# A helical minibinder on a bacterial GatB/YqeY domain

The binder covered a mostly helical surface of a bacterial GatB/YqeY domain-containing protein, where exposed leucines and a phenylalanine lay among charged side chains. All structures and effects on binding described here came from prediction, not from experiment.

Target sequence: MSLTQRIEQEYLAAYKAKQEIVLLTLRAVKTACKLKQVDLKRPLEDADVLAVLQKEAKQRQESIELFTAANRADLADKEAAELAVLKTFLPEAMSEEALRAVVDETIARLGVASVQDMSKVMQAIMAEHKGKVDGKALSALVKARLQP

Starting binder, 94 residues: EDDEEEIEEIRELAEEFEELREFIEEDDDEDEESDLLRSDLRDQIEIGEFLLEIIEKEGEDARRRFLPLARRFLEKAKQLKVEIFEAREAERRR

Binder helix 2 ran from target E20, L23 and L24 toward target L75 and K78. Helix 3 reached from target L66 and F67, past Q59 and E62, to R27 and T31. Each mutant was built on the best design so far and compared with it.

## The two contact helices

L37W+D40E+L69F+R72N was predicted to be neutral and was not kept. Binder W37 spread from target R27 onto L23 and L24, while E40 preserved the salt bridge to target K78 but approached the like-charged E82. Binder F69 traded target F67 for E62, and N72 hydrogen-bonded to target Q59 without the arginine's salt bridge to E62. Gains and losses may have cancelled.

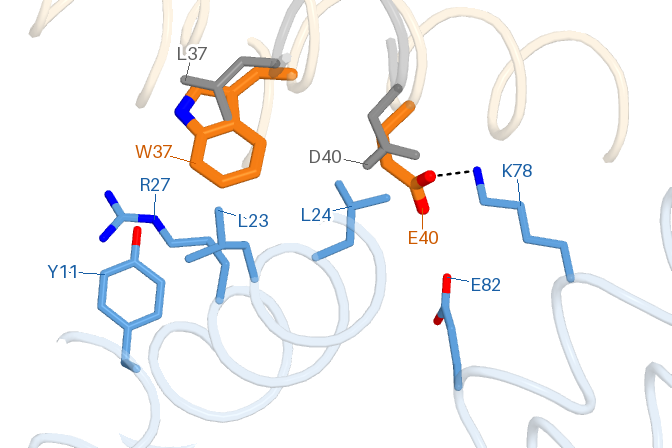
D40E and L37W near target L23, L24, R27, K78 and E82, with old side chains gray, new ones orange and target residues blue. Each close-up shows one of several predicted models, with close polar atoms joined by dashes; the description keeps to bonds found in a majority of the models.

With L36Y+F66L, predicted affinity decreased. Binder L36 had rested on target E20, L23 and L24, and binder F66 on target L66. The mutant could not be placed reliably, so contacts offered no explanation.

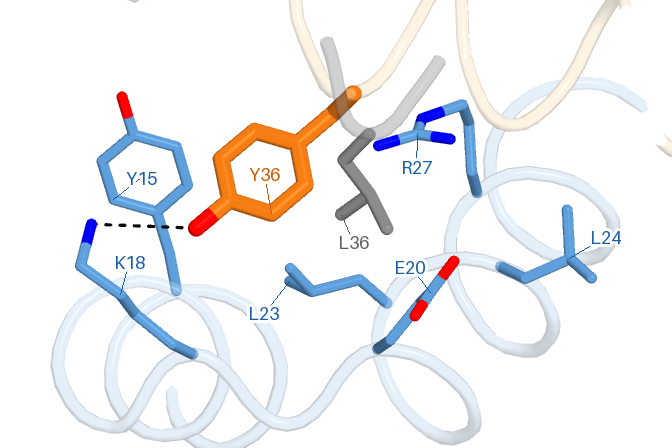
L36Y beside target E20, L23 and L24.

L36K+R72I was a much poorer predicted binder, and its placement was also uncertain. It put a charge where a leucine had met target leucines, and removed the arginine that bonded to target Q59, E62 and S63. Either change could have been costly.

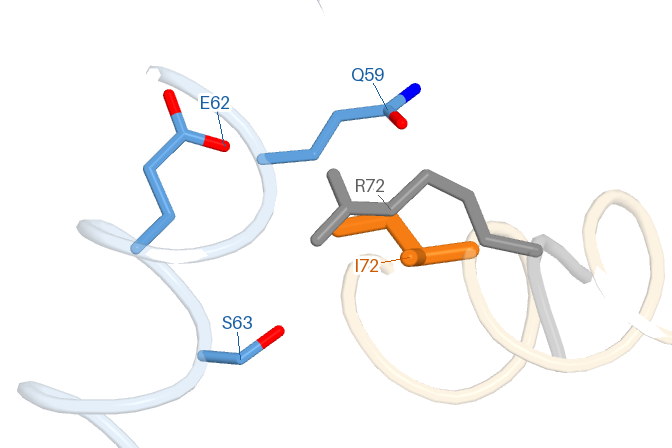
R72I with target Q59, E62 and S63.

## Position 66 and the length of helix 2

For F66T+V82I, predicted affinity was higher, and this became the best design so far. The smaller binder T66 still touched target L66, while binder position 82 made no persistent contact before or after. Binder K76 gained a salt bridge to target E82, a possible indirect benefit.

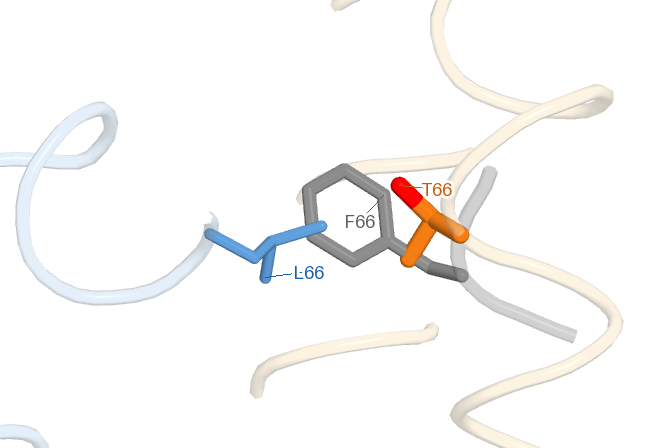
F66T next to target L66.

L37R+F50H was predicted to be strongly deleterious. Binder L37 had lain against target R27, and F50 against target A70, R72 and L75. No trustworthy pose emerged, but both swaps made a hydrophobic contact polar, and both faced a target arginine that could have repelled a positive charge.

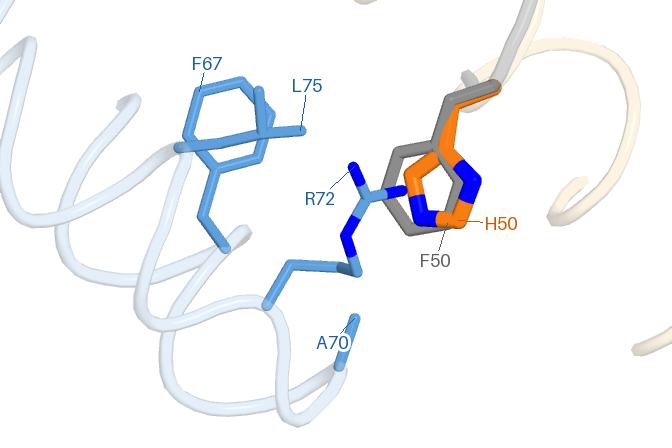
F50H, laid onto the earlier design's pose, with target F67, A70, R72 and L75.

Predicted affinity fell sharply with L36Y+D43S, again without a dependable pose. The bulky tyrosine may have fitted poorly against target E20, L23 and L24, and serine could not replace binder D43's salt bridge to target K78.

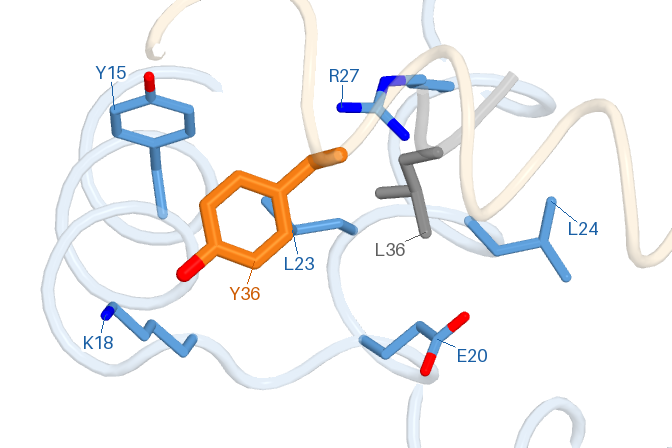
L36Y among target K18, E20, L23, L24 and R27.

D40Q+T66Y was a better predicted binder and was carried forward. Binder position 40 gave up target L24 and the K78 salt bridge for a hydrogen bond to R27. Binder Y66 reached target A70 as well as L66, and binder L69 settled on target F67. This broader packing may have outweighed the contacts that binder L36 and L37 lost.

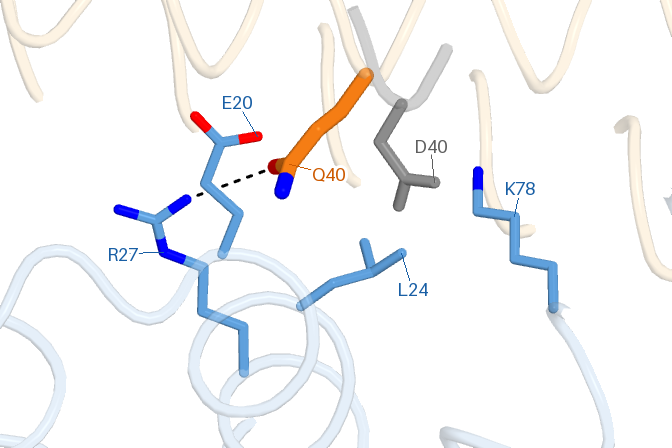
D40Q with target E20, L24, R27 and K78.

## Helix 3 and the target's polar residues

I47T+K76R increased predicted affinity, and both swaps stayed. Binder T47 touched target F67 and L75 just as isoleucine had. Binder R76 remained near the like-charged target R60, but added packing on L24 and salt bridges to E79 and E82. Arginine's reach and broad charged group offered a plausible explanation, though the swap was not tested alone.

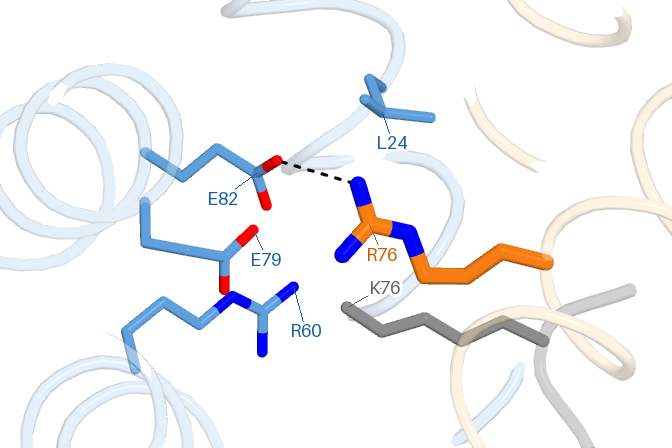
K76R with target L24, R60, E79 and E82.

E32R+I54L+Q79Y+E83N was predicted to be beneficial and became the best design so far. Binder Y79 lay on target T31 and L35, a surface suited to a ring, whereas glutamine had touched R27. Binder N83 largely withdrew from target R27, which now paired with binder E33. Binder positions 32 and 54 had little contact either way, and binder R76 lost target L24 and E82. Credit could not be divided among the swaps.

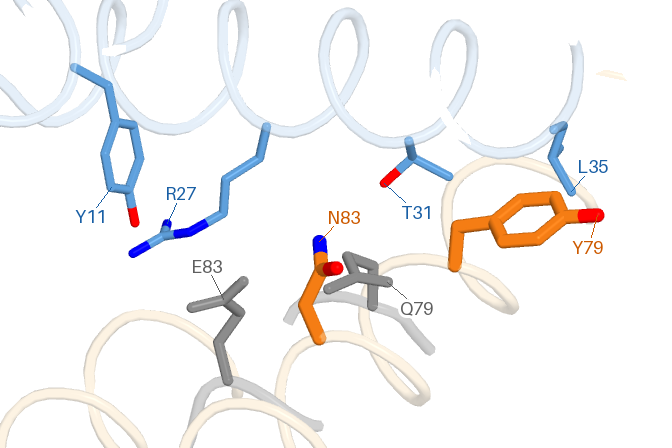
Q79Y and E83N near target Y11, R27, T31 and L35.

Predicted affinity was far lower for R72I+F73Y. Binder I72 still touched target Q59 but lost the hydrogen bond to its backbone and the salt bridge to E62. Binder Y73 stayed on target F67 and added a hydrogen bond to E79, while binder T47 and Y66 lost contacts.

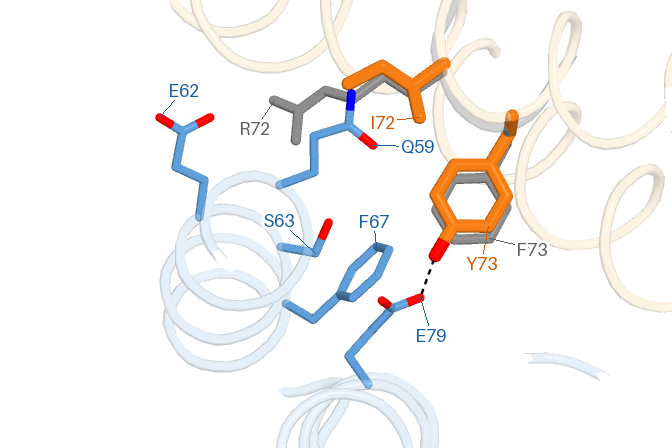
R72I and F73Y with target Q59, E62, F67 and E79.

R63A+R72I likewise gave a large drop in predicted affinity. Binder position 63 had no lasting target contact in either form, which pointed to the polar bonds lost at binder position 72. Since asparagine had been tolerated there in an earlier combination, hydrogen bonding near target Q59 may have mattered more than charge.

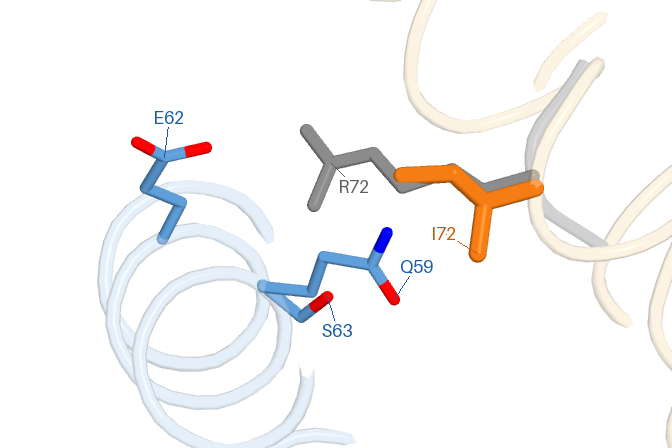
R72I facing target Q59, E62 and S63.

## Helix 2 beside target E20 and R27

E33L+L36D+L37I+F50L was a poorer predicted binder. Binder L33 lost the salt bridge to target R27 and only grazed Y15, although D36 left target E20 to pair with R27 and I37 still touched that arginine. Binder L50 scarcely reached target R72 and L75 and lost A70, suggesting that it covered this patch less well than an aromatic ring.

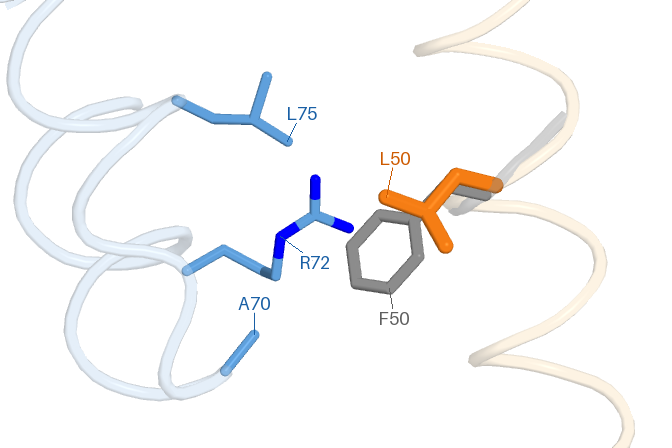
F50L with target A70, R72 and L75.

L13I+L36K lowered predicted affinity. Binder position 13 stayed out of the interface, and K36 touched target E20 as leucine had, without forming a salt bridge. The lysine was the likelier cause, though the contacts did not show why.

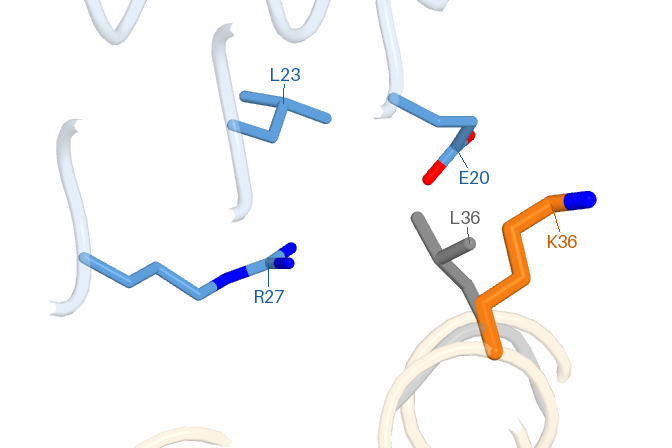
L36K near target E20, L23 and R27.

Predicted affinity was essentially unchanged by L37M+E86Q, which was not retained. Binder M37 took over leucine's contact with target R27, as might be expected of a similar hydrophobic side chain. Binder position 86 only brushed target K34 in both forms.

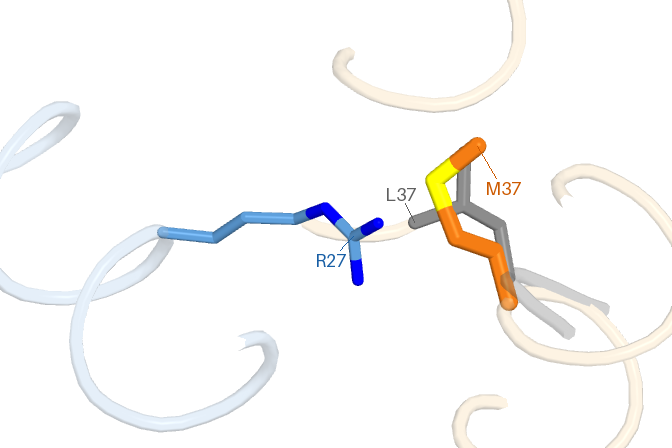
L37M against target R27.

L36K+F73Y was predicted to be highly deleterious. Binder K36 left target E20 and sat near the like-charged K18, and binder Q40 lost its hydrogen bond to the E20 backbone. Binder Y73 kept target F67 and again bonded to E79, which apparently did not compensate and may have carried its own cost.

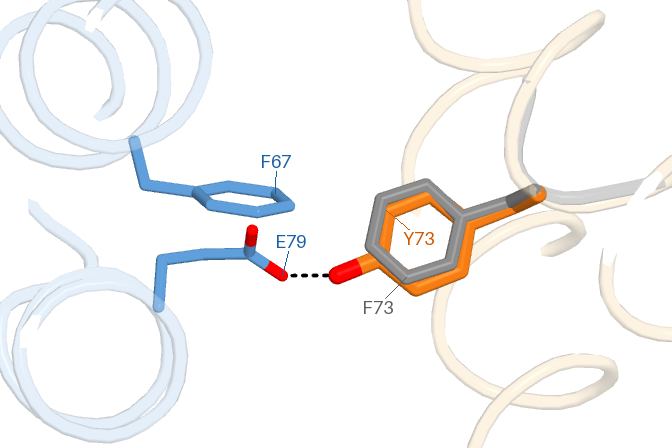
F73Y with target F67 and E79.

## The polar contacts at positions 40 and 72

Predicted affinity decreased steeply with Q40E+R72F. Binder E40 exchanged the hydrogen bond to target E20's backbone for a salt bridge to K78, close to the like-charged E82. Binder F72 touched target Q59 but could not bond to it or to E62. Glutamate at 40 had appeared in a neutral mutant, so the phenylalanine was the stronger suspect.

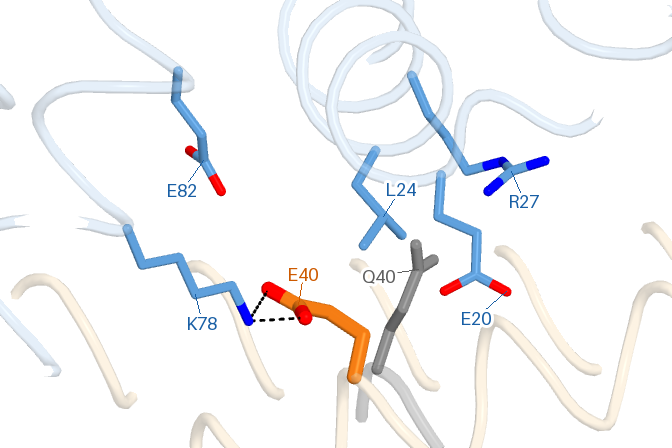
Q40E with target E20, L24, K78 and E82.

For R72K+F73Y, predicted affinity was lower. Binder K72 kept the positive charge and still touched target Q59, yet reproduced neither of arginine's polar bonds, so charge alone seemed insufficient. Binder Y73 again met target F67 and E79, and its share of the decline remained unclear.

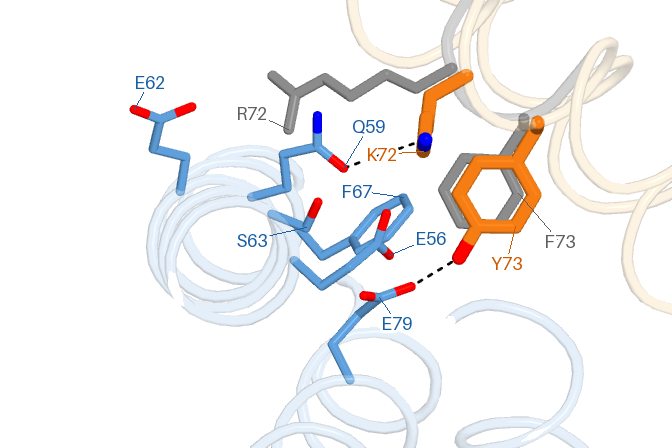
R72K and F73Y near target Q59, E62, F67 and E79.

L37V+Q40M was also a poorer predicted binder. The shorter binder V37 lost target R27 and only skimmed Y15, and binder E33's salt bridge to R27 disappeared. Binder M40 moved from target L24 onto E20 and L23, but could not supply glutamine's hydrogen bond.

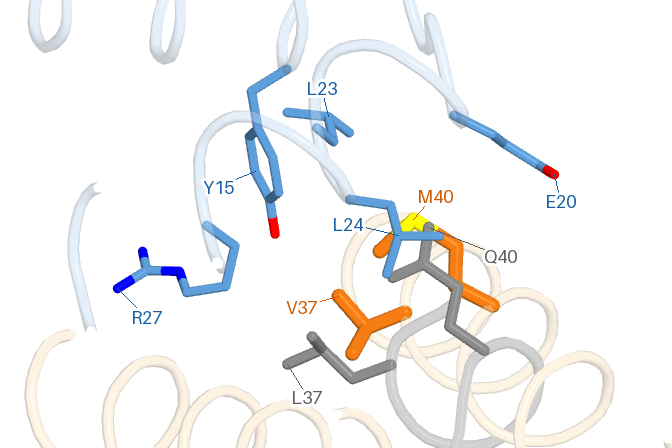
Q40M and L37V with target Y15, E20, L23, L24 and R27.

## The interface as a whole

The best design overall carried E32R+D40Q+I47T+I54L+F66Y+K76R+Q79Y+V82I+E83N relative to the start. It was a far better predicted binder, with a confidently modelled interface.

Final binder: EDDEEEIEEIRELAEEFEELREFIEEDDDEDRESDLLRSQLRDQIETGEFLLELIEKEGEDARRRYLPLARRFLERAKYLKINIFEAREAERRR

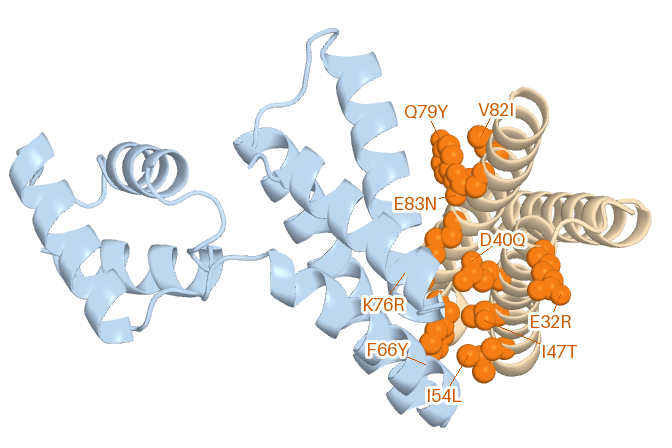
The final complex, with the target pale blue, the binder pale orange and side chains that differ from the start as orange spheres.

Swaps always came in groups, so preferences at single positions were inferences. The predictions favored hydrophobic cover over target L66, F67, A70 and L75, supplied by aromatic binder F50, Y66 and F73 together with T47, L51 and L69. Binder Y79 extended that cover to target T31 and L35. At the near end of helix 2, they favored leucine at binder position 36 and a fairly large hydrophobic residue at 37, with leucine, methionine and tryptophan all appearing tolerated against target R27.

Among polar contacts, the predictions favored binder R72 for bonding to target Q59 and E62, binder Q40 for the target E20 backbone, binder R76 for target E79, and binder E33 for target R27. They argued against charged residues or tyrosine at binder position 36, arginine or the β-branched valine and isoleucine at 37, and smaller side chains at 50. Tyrosine at 73 appeared only in poorer predicted binders, always alongside another suspect swap. The clearest substitution to avoid was a nonpolar side chain at binder position 72, which accompanied a large loss of predicted affinity every time.